# Substitutions in a nanobody designed against ComG operon protein 7

The starting design is a 120-residue nanobody (VHH) that lies across the strands of ComG operon protein 7 from the Bacillus cereus group. All structures and effects of substitutions are computed rather than measured.

Target sequence: MKLIEQKFLLDELLNQSITDIKKDLQQKEKEGTFFFQYEKGEASGNYVFENDLILVALQCTLKQEAFYTVSFRYRKKDGKIVDWIEG

Starting design: EVQLVESGGGLVQPGGSLRLSCAASGFTFSDYTMAWFRQAPGKEREFVAESRRGFRPLYGASVVGRFTMSRDDSKNTVYLQMNSLRAEDTAVYYCAASKNPIFFFEYDYWGQGTLVTVSS

Co-folded model of the target and the binder:
């Protein structure tokens, strides 16, 4: 698989997983983990609470095993990602 | 004191297999992300594999499908099973550990390394 196609698929997986992660985190009050399975791959990770922010570690992996990893800070009250730290 | 000690390196023929071990001490092993890196002479250090507690291991593109990382929390040990070895796998292999489960590829502790030579 070409590197450009892997990047496109990883970007799609990332965008889908961010939506699902935000939804999952709405009812969370303490640290934990998450796992989402999609047709093209999976998204998994863990999160901790940092004052009014949630610090999230996200691992996206395609079925072909190419991966993208990122850590970000999420503000639950307005649904915004306020920091983005690529691995 | 945290210590990581690699073992299992040696000389192996192309197409062969080798299993590396990394024994850890001085910390609560199950809380740490563990990884393997390698460095060949004259090259930059290369990511090989990472195991975060509770997640599928990640593999570098050059080794995916051939290498398998595992961990045994009861023995405070991680393993790297290397199959279908090639000459380009020749390197010093390093074990690394990080307690920071939130940030990727940041490791606080490193072992001394074990040499793997793949040659006819």
């Amino acid at each position: 698989m070409k590197l450009i196609e892997q990047k496109f698929l990883l970007d799609e997986l990332l965008n889908q997983s961010i939506t699902d992660i935000k939804k999952d985190l709405q009812q969370k009050e303490k640290e934990g983990t998450f796992f989402f399975q999609y047709e093209k791959g999976e998204a998994s990770g863990n999160y901790v609470f940092e004052n009014d922010l949630i610090l999230v570690a996200l691992q996206c992996t395609l079925k072909q095993e190419a991966f993208y990893t990122v850590s970000f800070r999420y503000r639950k009250k307005d649904g915004k990602i306020v920091d983005w730290i690529e691995g | 004191e945290v210590q990581l000690v690699e073992s299992g390196g040696g000389l192996v023929q192309p197409g062969g297999s080798l299993r590396l071990s990394c024994a850890a001490s001085g910390f609560t092993f199950s809380d740490y992300t563990m990884a393997w890196f390698r460095q060949a002479p004259g090259k930059e250090r290369e990511f090989v594999a990472e195991s975060r507690r509770g997640f599928r291991p990640l593999y570098g593109a050059s080794v995916v499908g051939r290498f398998t990382m595992s961990r045994d929390d009861s023995k405070n040990t991680v393993y790297l099973q290397m199959n279908s070895l090639r000459a380009e796998d020749t390197a010093v292999y390093y074990c690394a550990a990080s307690k920071n489960p939130i940030f990727f590829f940041e490791y606080d502790y490193w072992g001394q390394g074990t040499l793997v030579t793949v040659s006819s």

Numbering is sequential along each chain and follows no antibody scheme. The binder's CDR3 presents a hydrophobic run of Ile102, Phe103, Phe104 and Phe105 to a target surface that includes Leu55, Ala57, Phe67 and Ile85. In CDR2, Phe55 and Leu58 rest against the strands, Arg52 hydrogen-bonds to target Asn46, and Arg56 forms a salt bridge with target Glu42. Framework residues Phe47 and Val64 meet target Phe67 and Glu65, respectively. Each round modifies the reference, the best design so far, and is compared with it.

Round 1. P101N, I102T and F104P alter CDR3. Pro101 grazes target Asn46 and Ala57. Ile102 lies against target Asn46, Tyr47, Val48, Leu55 and Ala57, with a backbone hydrogen bond to Ser71, and Phe104 covers target Ala57, Leu58, Thr69 and Val70. Introduced together, the substitutions severely compromise predicted affinity. No reliable binding mode emerges, possibly because hydrophobic surface is lost and proline constrains the loop.

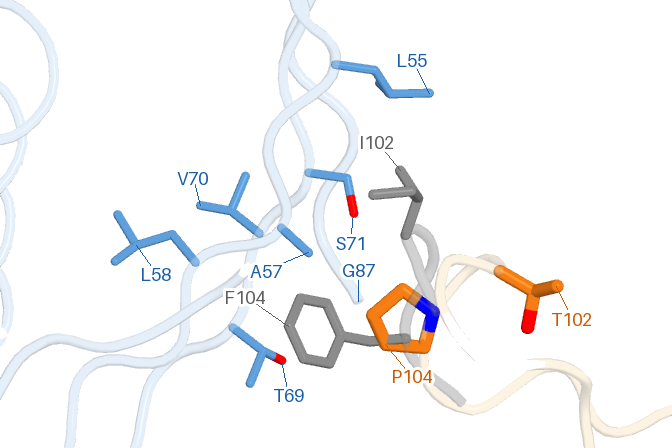
F104P and I102T, overlaid on the reference pose near target Leu55, Ala57 and Val70, with old side chains gray, new ones orange and target residues blue. Dashes in these pictures mark polar contacts in a single prediction; the text counts only contacts that most of the models share.

Round 2. F55L, L58A and I102L span both loops. Binder Phe55 rests on target Thr33, Ser44 and Gly45, binder Leu58 on target Gln59 and Phe67, and Ile102 on the patch around target Val48. According to the structural model, the combination greatly decreases binding. The binder's placement becomes uncertain; smaller CDR2 side chains may leave gaps, but no single substitution can be blamed.

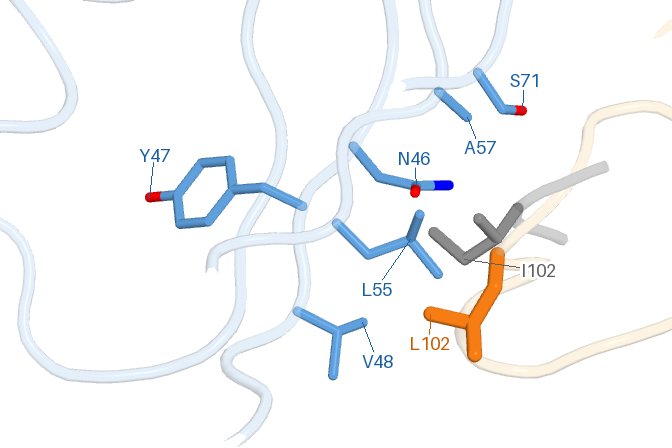
I102L beside target Asn46, Val48 and Leu55.

Round 3. F55W, L58G and Y59N replace the same two CDR2 packing residues and Tyr59, which only brushes target Glu65 and Phe67. Modelled with the target, the variant is seemingly a much weaker binder. Its contacts cannot be assigned reliably. Glycine removes the side chain that met target Phe67, and tryptophan may be too large for its site.

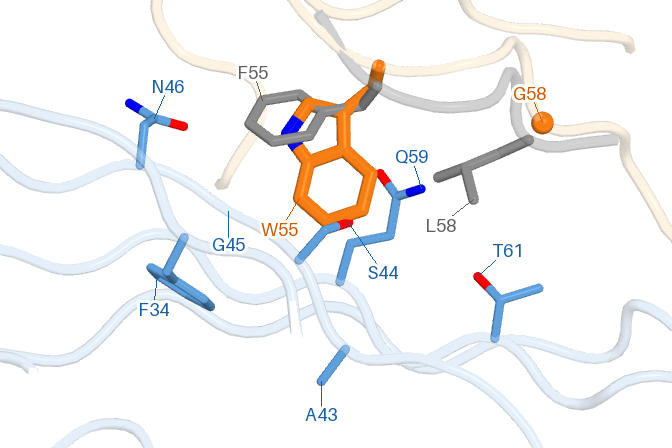
F55W and L58G, overlaid on the reference pose near target Ser44, Gly45 and Gln59.

Round 4. P101L, I102V and F105I change the lightly engaged Pro101, Ile102 by target Val48 and Leu55, and Phe105, which lies against target Phe67 and Gly87. The predicted effect on binding is strongly detrimental. No dependable complex forms in the model. All three replacements are nonpolar, which suggests that shape matters as well as hydrophobicity.

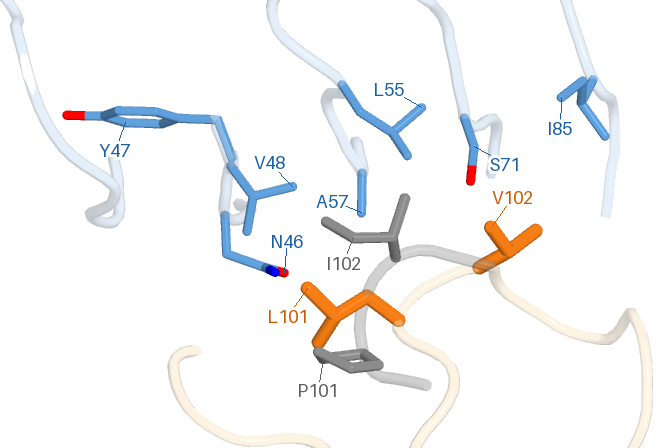
I102V and P101L, overlaid on the reference pose near target Asn46, Val48 and Leu55.

Round 5. F104I alone replaces the ring covering target Ala57, Leu58, Thr69 and Val70. Predicted engagement with the target fades sharply, and the binder has no well-defined position. A shorter, branched side chain probably cannot span these neighboring strands as the flat phenyl ring does.

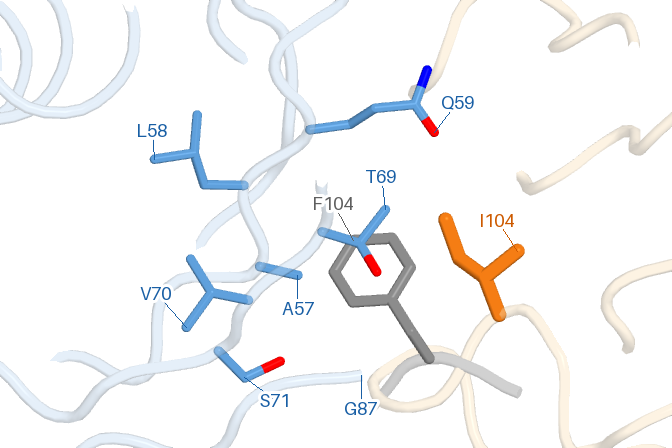
F104I beside target Ala57, Leu58, Thr69 and Val70.

Round 6. I102Y puts a phenol in place of the aliphatic side chain that contacts target Asn46 through Val48, Leu55 and Ala57. Computed affinity is far down. The model offers no trustworthy arrangement, so one can only infer that the loop, in this sequence context, accommodates the larger ring poorly.

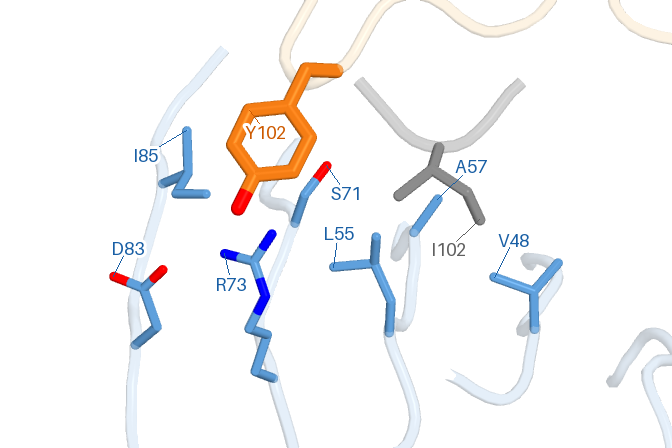
I102Y, overlaid on the reference pose near target Val48, Leu55 and Ser71.

Round 7. L58D, F103L and F105R affect binder Leu58 and Phe105, both against target Phe67, and Phe103, which sits on target Leu55, Ser71 and Ile85. With these substitutions in the binder, predicted affinity is badly compromised. The new contacts are uncertain. Placing charges beside target Phe67 is plausibly costly, though losing the ring at binder position 103 may also contribute.

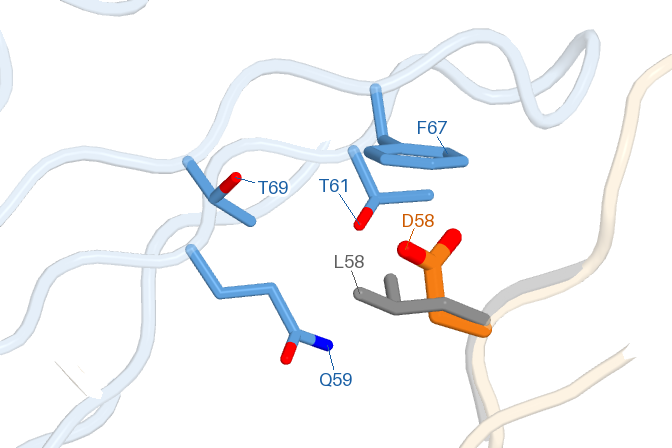
L58D, overlaid on the reference pose near target Gln59 and Phe67.

Round 8. R52K, P101R and F103V replace the arginine bonded to target Asn46, the proline near that same residue, and the ring on target Leu55 and Ile85. The structural model indicates a large decrease in binding and does not settle on a placement. Lysine may miss the hydrogen bond, and valine offers less packing surface, but their effects are not separated.

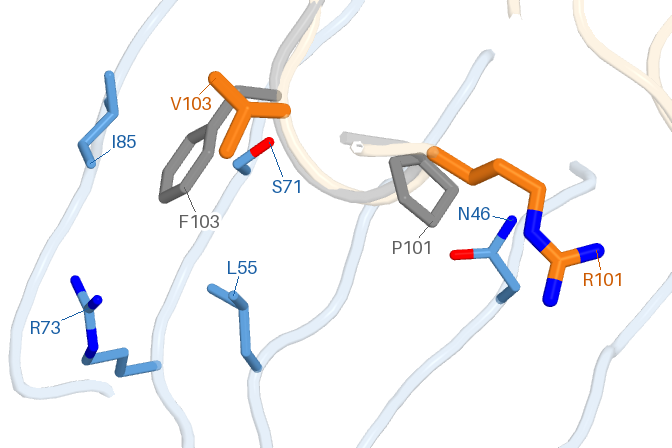
F103V and P101R beside target Asn46, Leu55 and Ile85.

Round 9. Y59F, P101I and I102Y combine changes to two marginal contacts, Tyr59 near target Phe67 and Pro101 near target Asn46, with replacement of the closely packed Ile102. The modelled variant is seemingly a stronger binder and becomes the reference. Ile101 makes a backbone hydrogen bond to target Asn46, while Arg52 loses its bond there. Tyr102 keeps the isoleucine's contacts except target Ala57, and Phe59 skims target Phe67. Since I102Y alone fares poorly, its companions evidently matter; removing proline, which frees a backbone NH, may let the loop adjust.

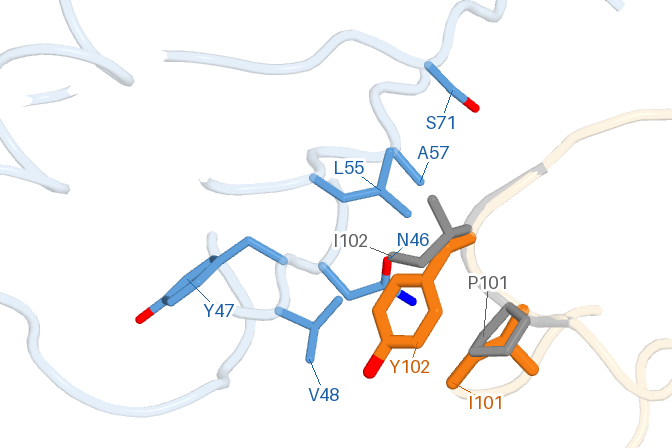
I102Y and P101I beside target Asn46, Tyr47, Val48 and Leu55.

Round 10. Y32N in CDR1 accompanies N100D and E106Q in CDR3. None of the original residues touches the target consistently. The computed effect on binding is highly detrimental, and no reliable complex is obtained. Direct contacts do not explain this result; an influence on loop conformation is possible.

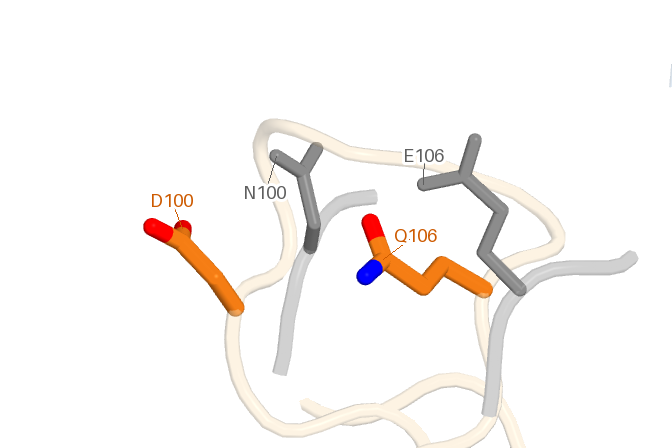
E106Q and N100D, overlaid on the reference pose, with no target residue close enough to draw.

Round 11. Y32N and E106Q return, now with S98T, at another CDR3 position without steady target contact. Predicted engagement intensifies, and all three substitutions are carried forward. The new residues likewise make no steady contact, but binder Arg56 gains packing against target Thr61, suggesting an indirect effect. Comparison with round 10 implies that N100D is harmful, that S98T is helpful, or both.

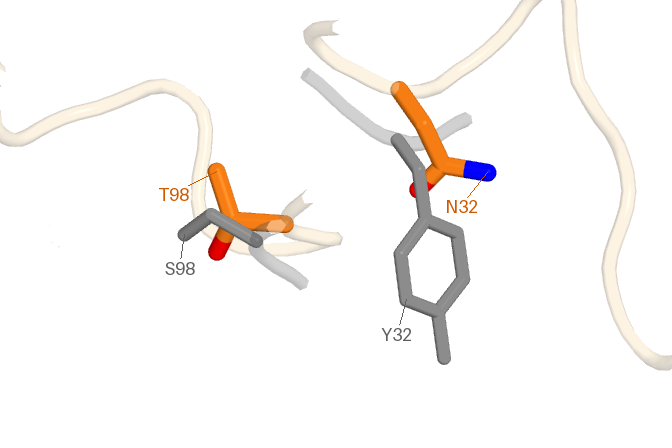
Y32N and S98T, with no target residue close enough to draw.

Round 12. I101N puts a polar amide in place of Ile101, which in the current reference only grazes target Asn46 and Ala57. Computed affinity drops steeply. Asn101 keeps those light contacts, but Tyr102 loses its packing on target Asn46 and Tyr47, Arg56 leaves target Thr61, and Phe55 picks up target Ala57 and Gln59. Isoleucine may therefore serve mainly to position other binder residues, and it is retained.

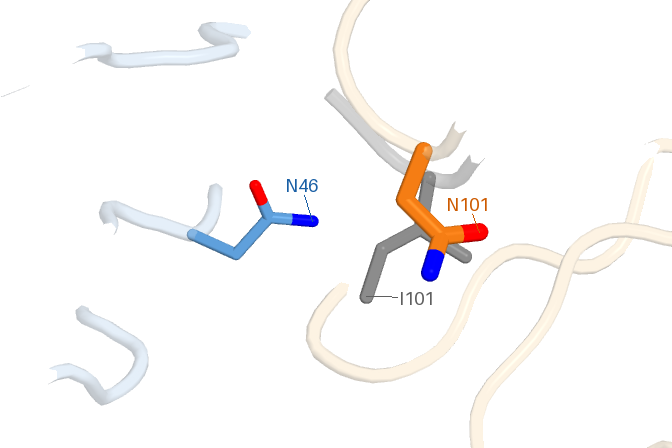
I101N beside target Asn46.

Round 13. F59S, Y102F and F105Y alter three rings: Phe59 at the fringe of target Glu65 and Phe67, Tyr102 on target Asn46 through Val48 and Leu55, and Phe105 on target Phe67 and Gly87. Introduced together, they give a reduced predicted affinity. Phe102 preserves the tyrosine's contacts and Ser59 still brushes target Phe67, but Tyr105 only skims target Phe67, Thr69 and Glu86. Looser packing at position 105 is a plausible cause, despite added contacts from binder Phe55.

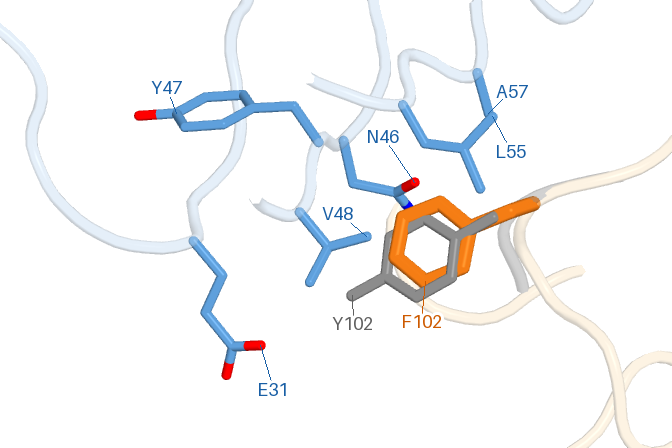
Y102F beside target Asn46, Tyr47, Val48 and Leu55.

Round 14. Y102N exchanges the ring lying on target Asn46, Tyr47, Val48 and Leu55 for a small amide. According to the structural model, this increases binding, and the variant becomes the reference. Asn102 hydrogen-bonds to target Asn46 while keeping the packing on Leu55 and the backbone bond to Ser71. Amides can both donate and accept hydrogen bonds, and this polar match seems to outweigh the lost ring contacts.

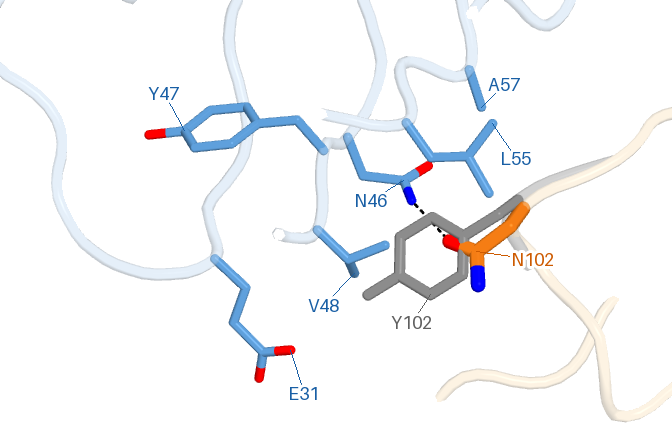
Y102N beside target Asn46, Val48 and Leu55.

Round 15. R56S shortens the CDR2 residue that forms a salt bridge with target Glu42, lies against Thr61 and makes a backbone hydrogen bond to Gln59. Modelled in the complex, the variant appears to be a far weaker binder, with no dependable placement. Serine lacks both the charge and the reach of arginine, which probably anchors this part of the interface.

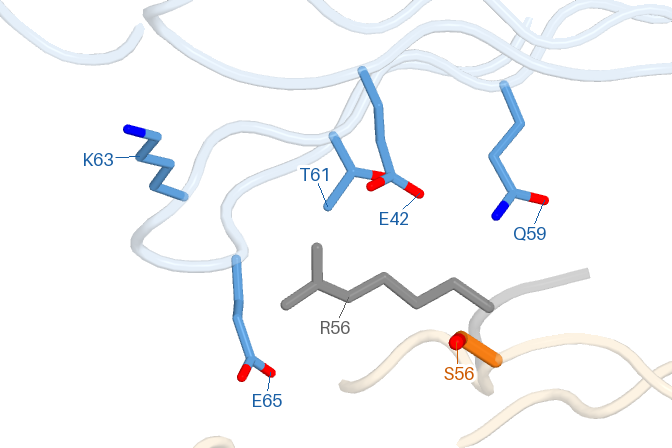
R56S, overlaid on the reference pose near target Glu42, Gln59 and Thr61.

Round 16. F55Y adds a hydroxyl to the binder ring resting on target Ser44 and Gly45. The predicted effect is very unfavorable, and the new contacts cannot be established. Glycine lets a ring approach the strand closely, so the hydroxyl may lack room or be buried without a partner.

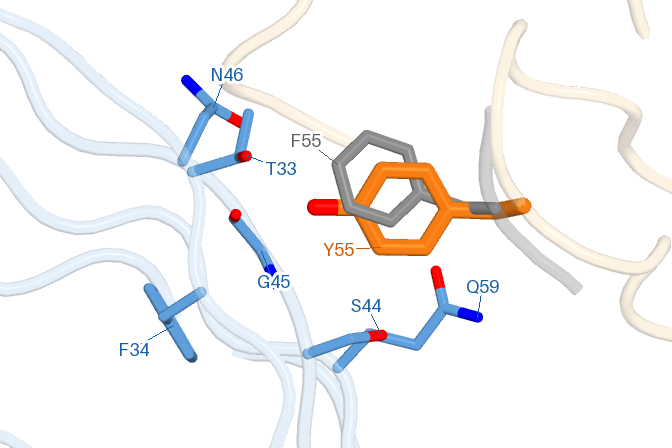
F55Y, overlaid on the reference pose near target Thr33, Ser44 and Gly45.

Round 17. R52Q, N102M and F104L replace Arg52 and Asn102, both hydrogen-bonded to target Asn46 in this reference, and the ring over target Ala57 and Val70. Modelled engagement fades markedly, leaving no well-defined complex. Loss of the ring is consistent with round 5, although disrupted hydrogen bonding could also account for the result.

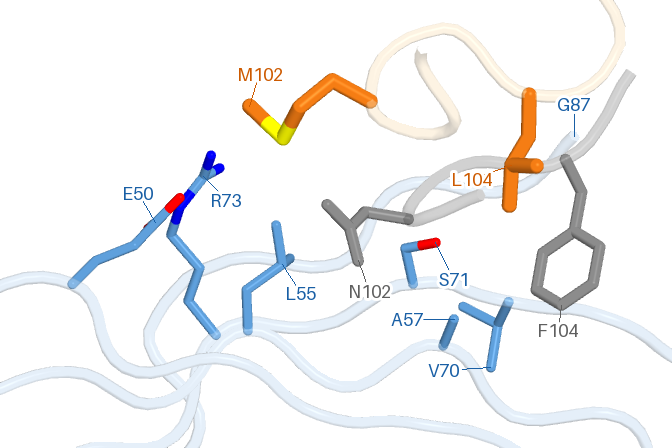
F104L and N102M, overlaid on the reference pose near target Leu55, Ala57 and Val70.

Round 18. F59D introduces a carboxylate where Phe59 lightly touches target Glu65 and Phe67. Predicted affinity is sharply down. Asp59 still brushes target Phe67, so the contacts explain little. Repulsion from target Glu65 or weaker support for CDR2 may be responsible.

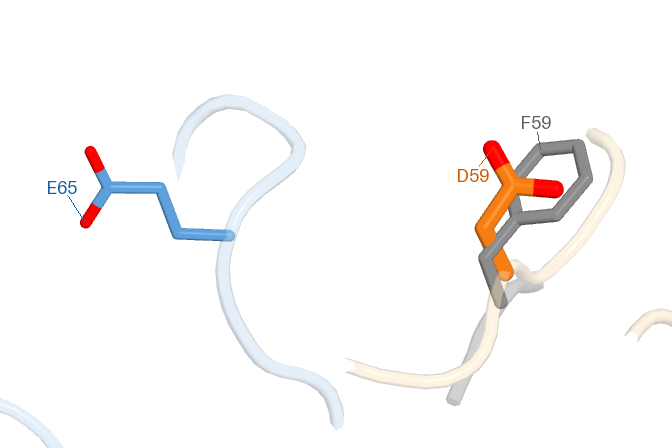
F59D beside target Glu65.

The best design overall is the round 14 variant, which differs from the start by Y32N, Y59F, S98T, P101I, I102N and E106Q. It is predicted to bind far better than the starting design, and its interface is modelled with confidence.

Final design: EVQLVESGGGLVQPGGSLRLSCAASGFTFSDNTMAWFRQAPGKEREFVAESRRGFRPLFGASVVGRFTMSRDDSKNTVYLQMNSLRAEDTAVYYCAATKNINFFFQYDYWGQGTLVTVSS

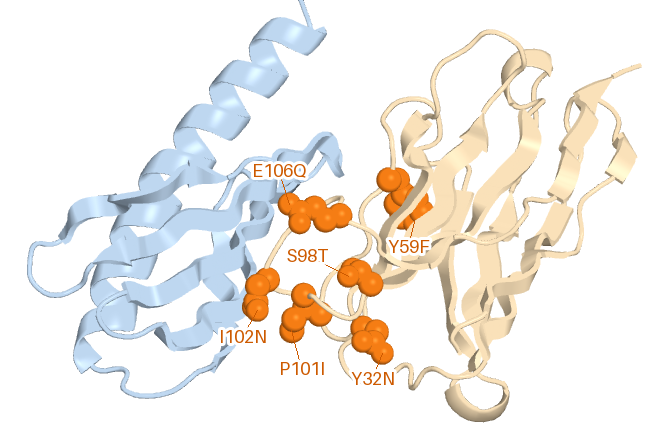
The final complex, with the target pale blue, the binder pale orange and side chains that differ from the start as orange spheres.

The predictions favor a binder that lays phenyl rings across the target's strands. In CDR3, Phe103 covers target Leu55 and Ile85, Phe104 target Ala57 and Val70, and Phe105 target Phe67, which binder Phe47 and Leu58 also contact. In CDR2, Phe55 sits over target Ser44 and Gly45. Single substitutions support phenylalanine at positions 55 and 104; the evidence at 58, 103 and 105 comes only from combinations.

Polar contacts complete the favored interface: the long, positive Arg56 reaches target Glu42, and Arg52 and the small amide of Asn102 bond to target Asn46. The preference at position 102 depends on context, with asparagine tested only alongside Ile101 and the other retained substitutions. The predictions argue against tyrosine at binder position 55, serine at 56 and isoleucine at 104, and more tentatively against charges beside target Phe67. They also favor hydrophobic Phe59 and Ile101 over aspartate and asparagine, respectively, even though these positions make little direct contact with the target.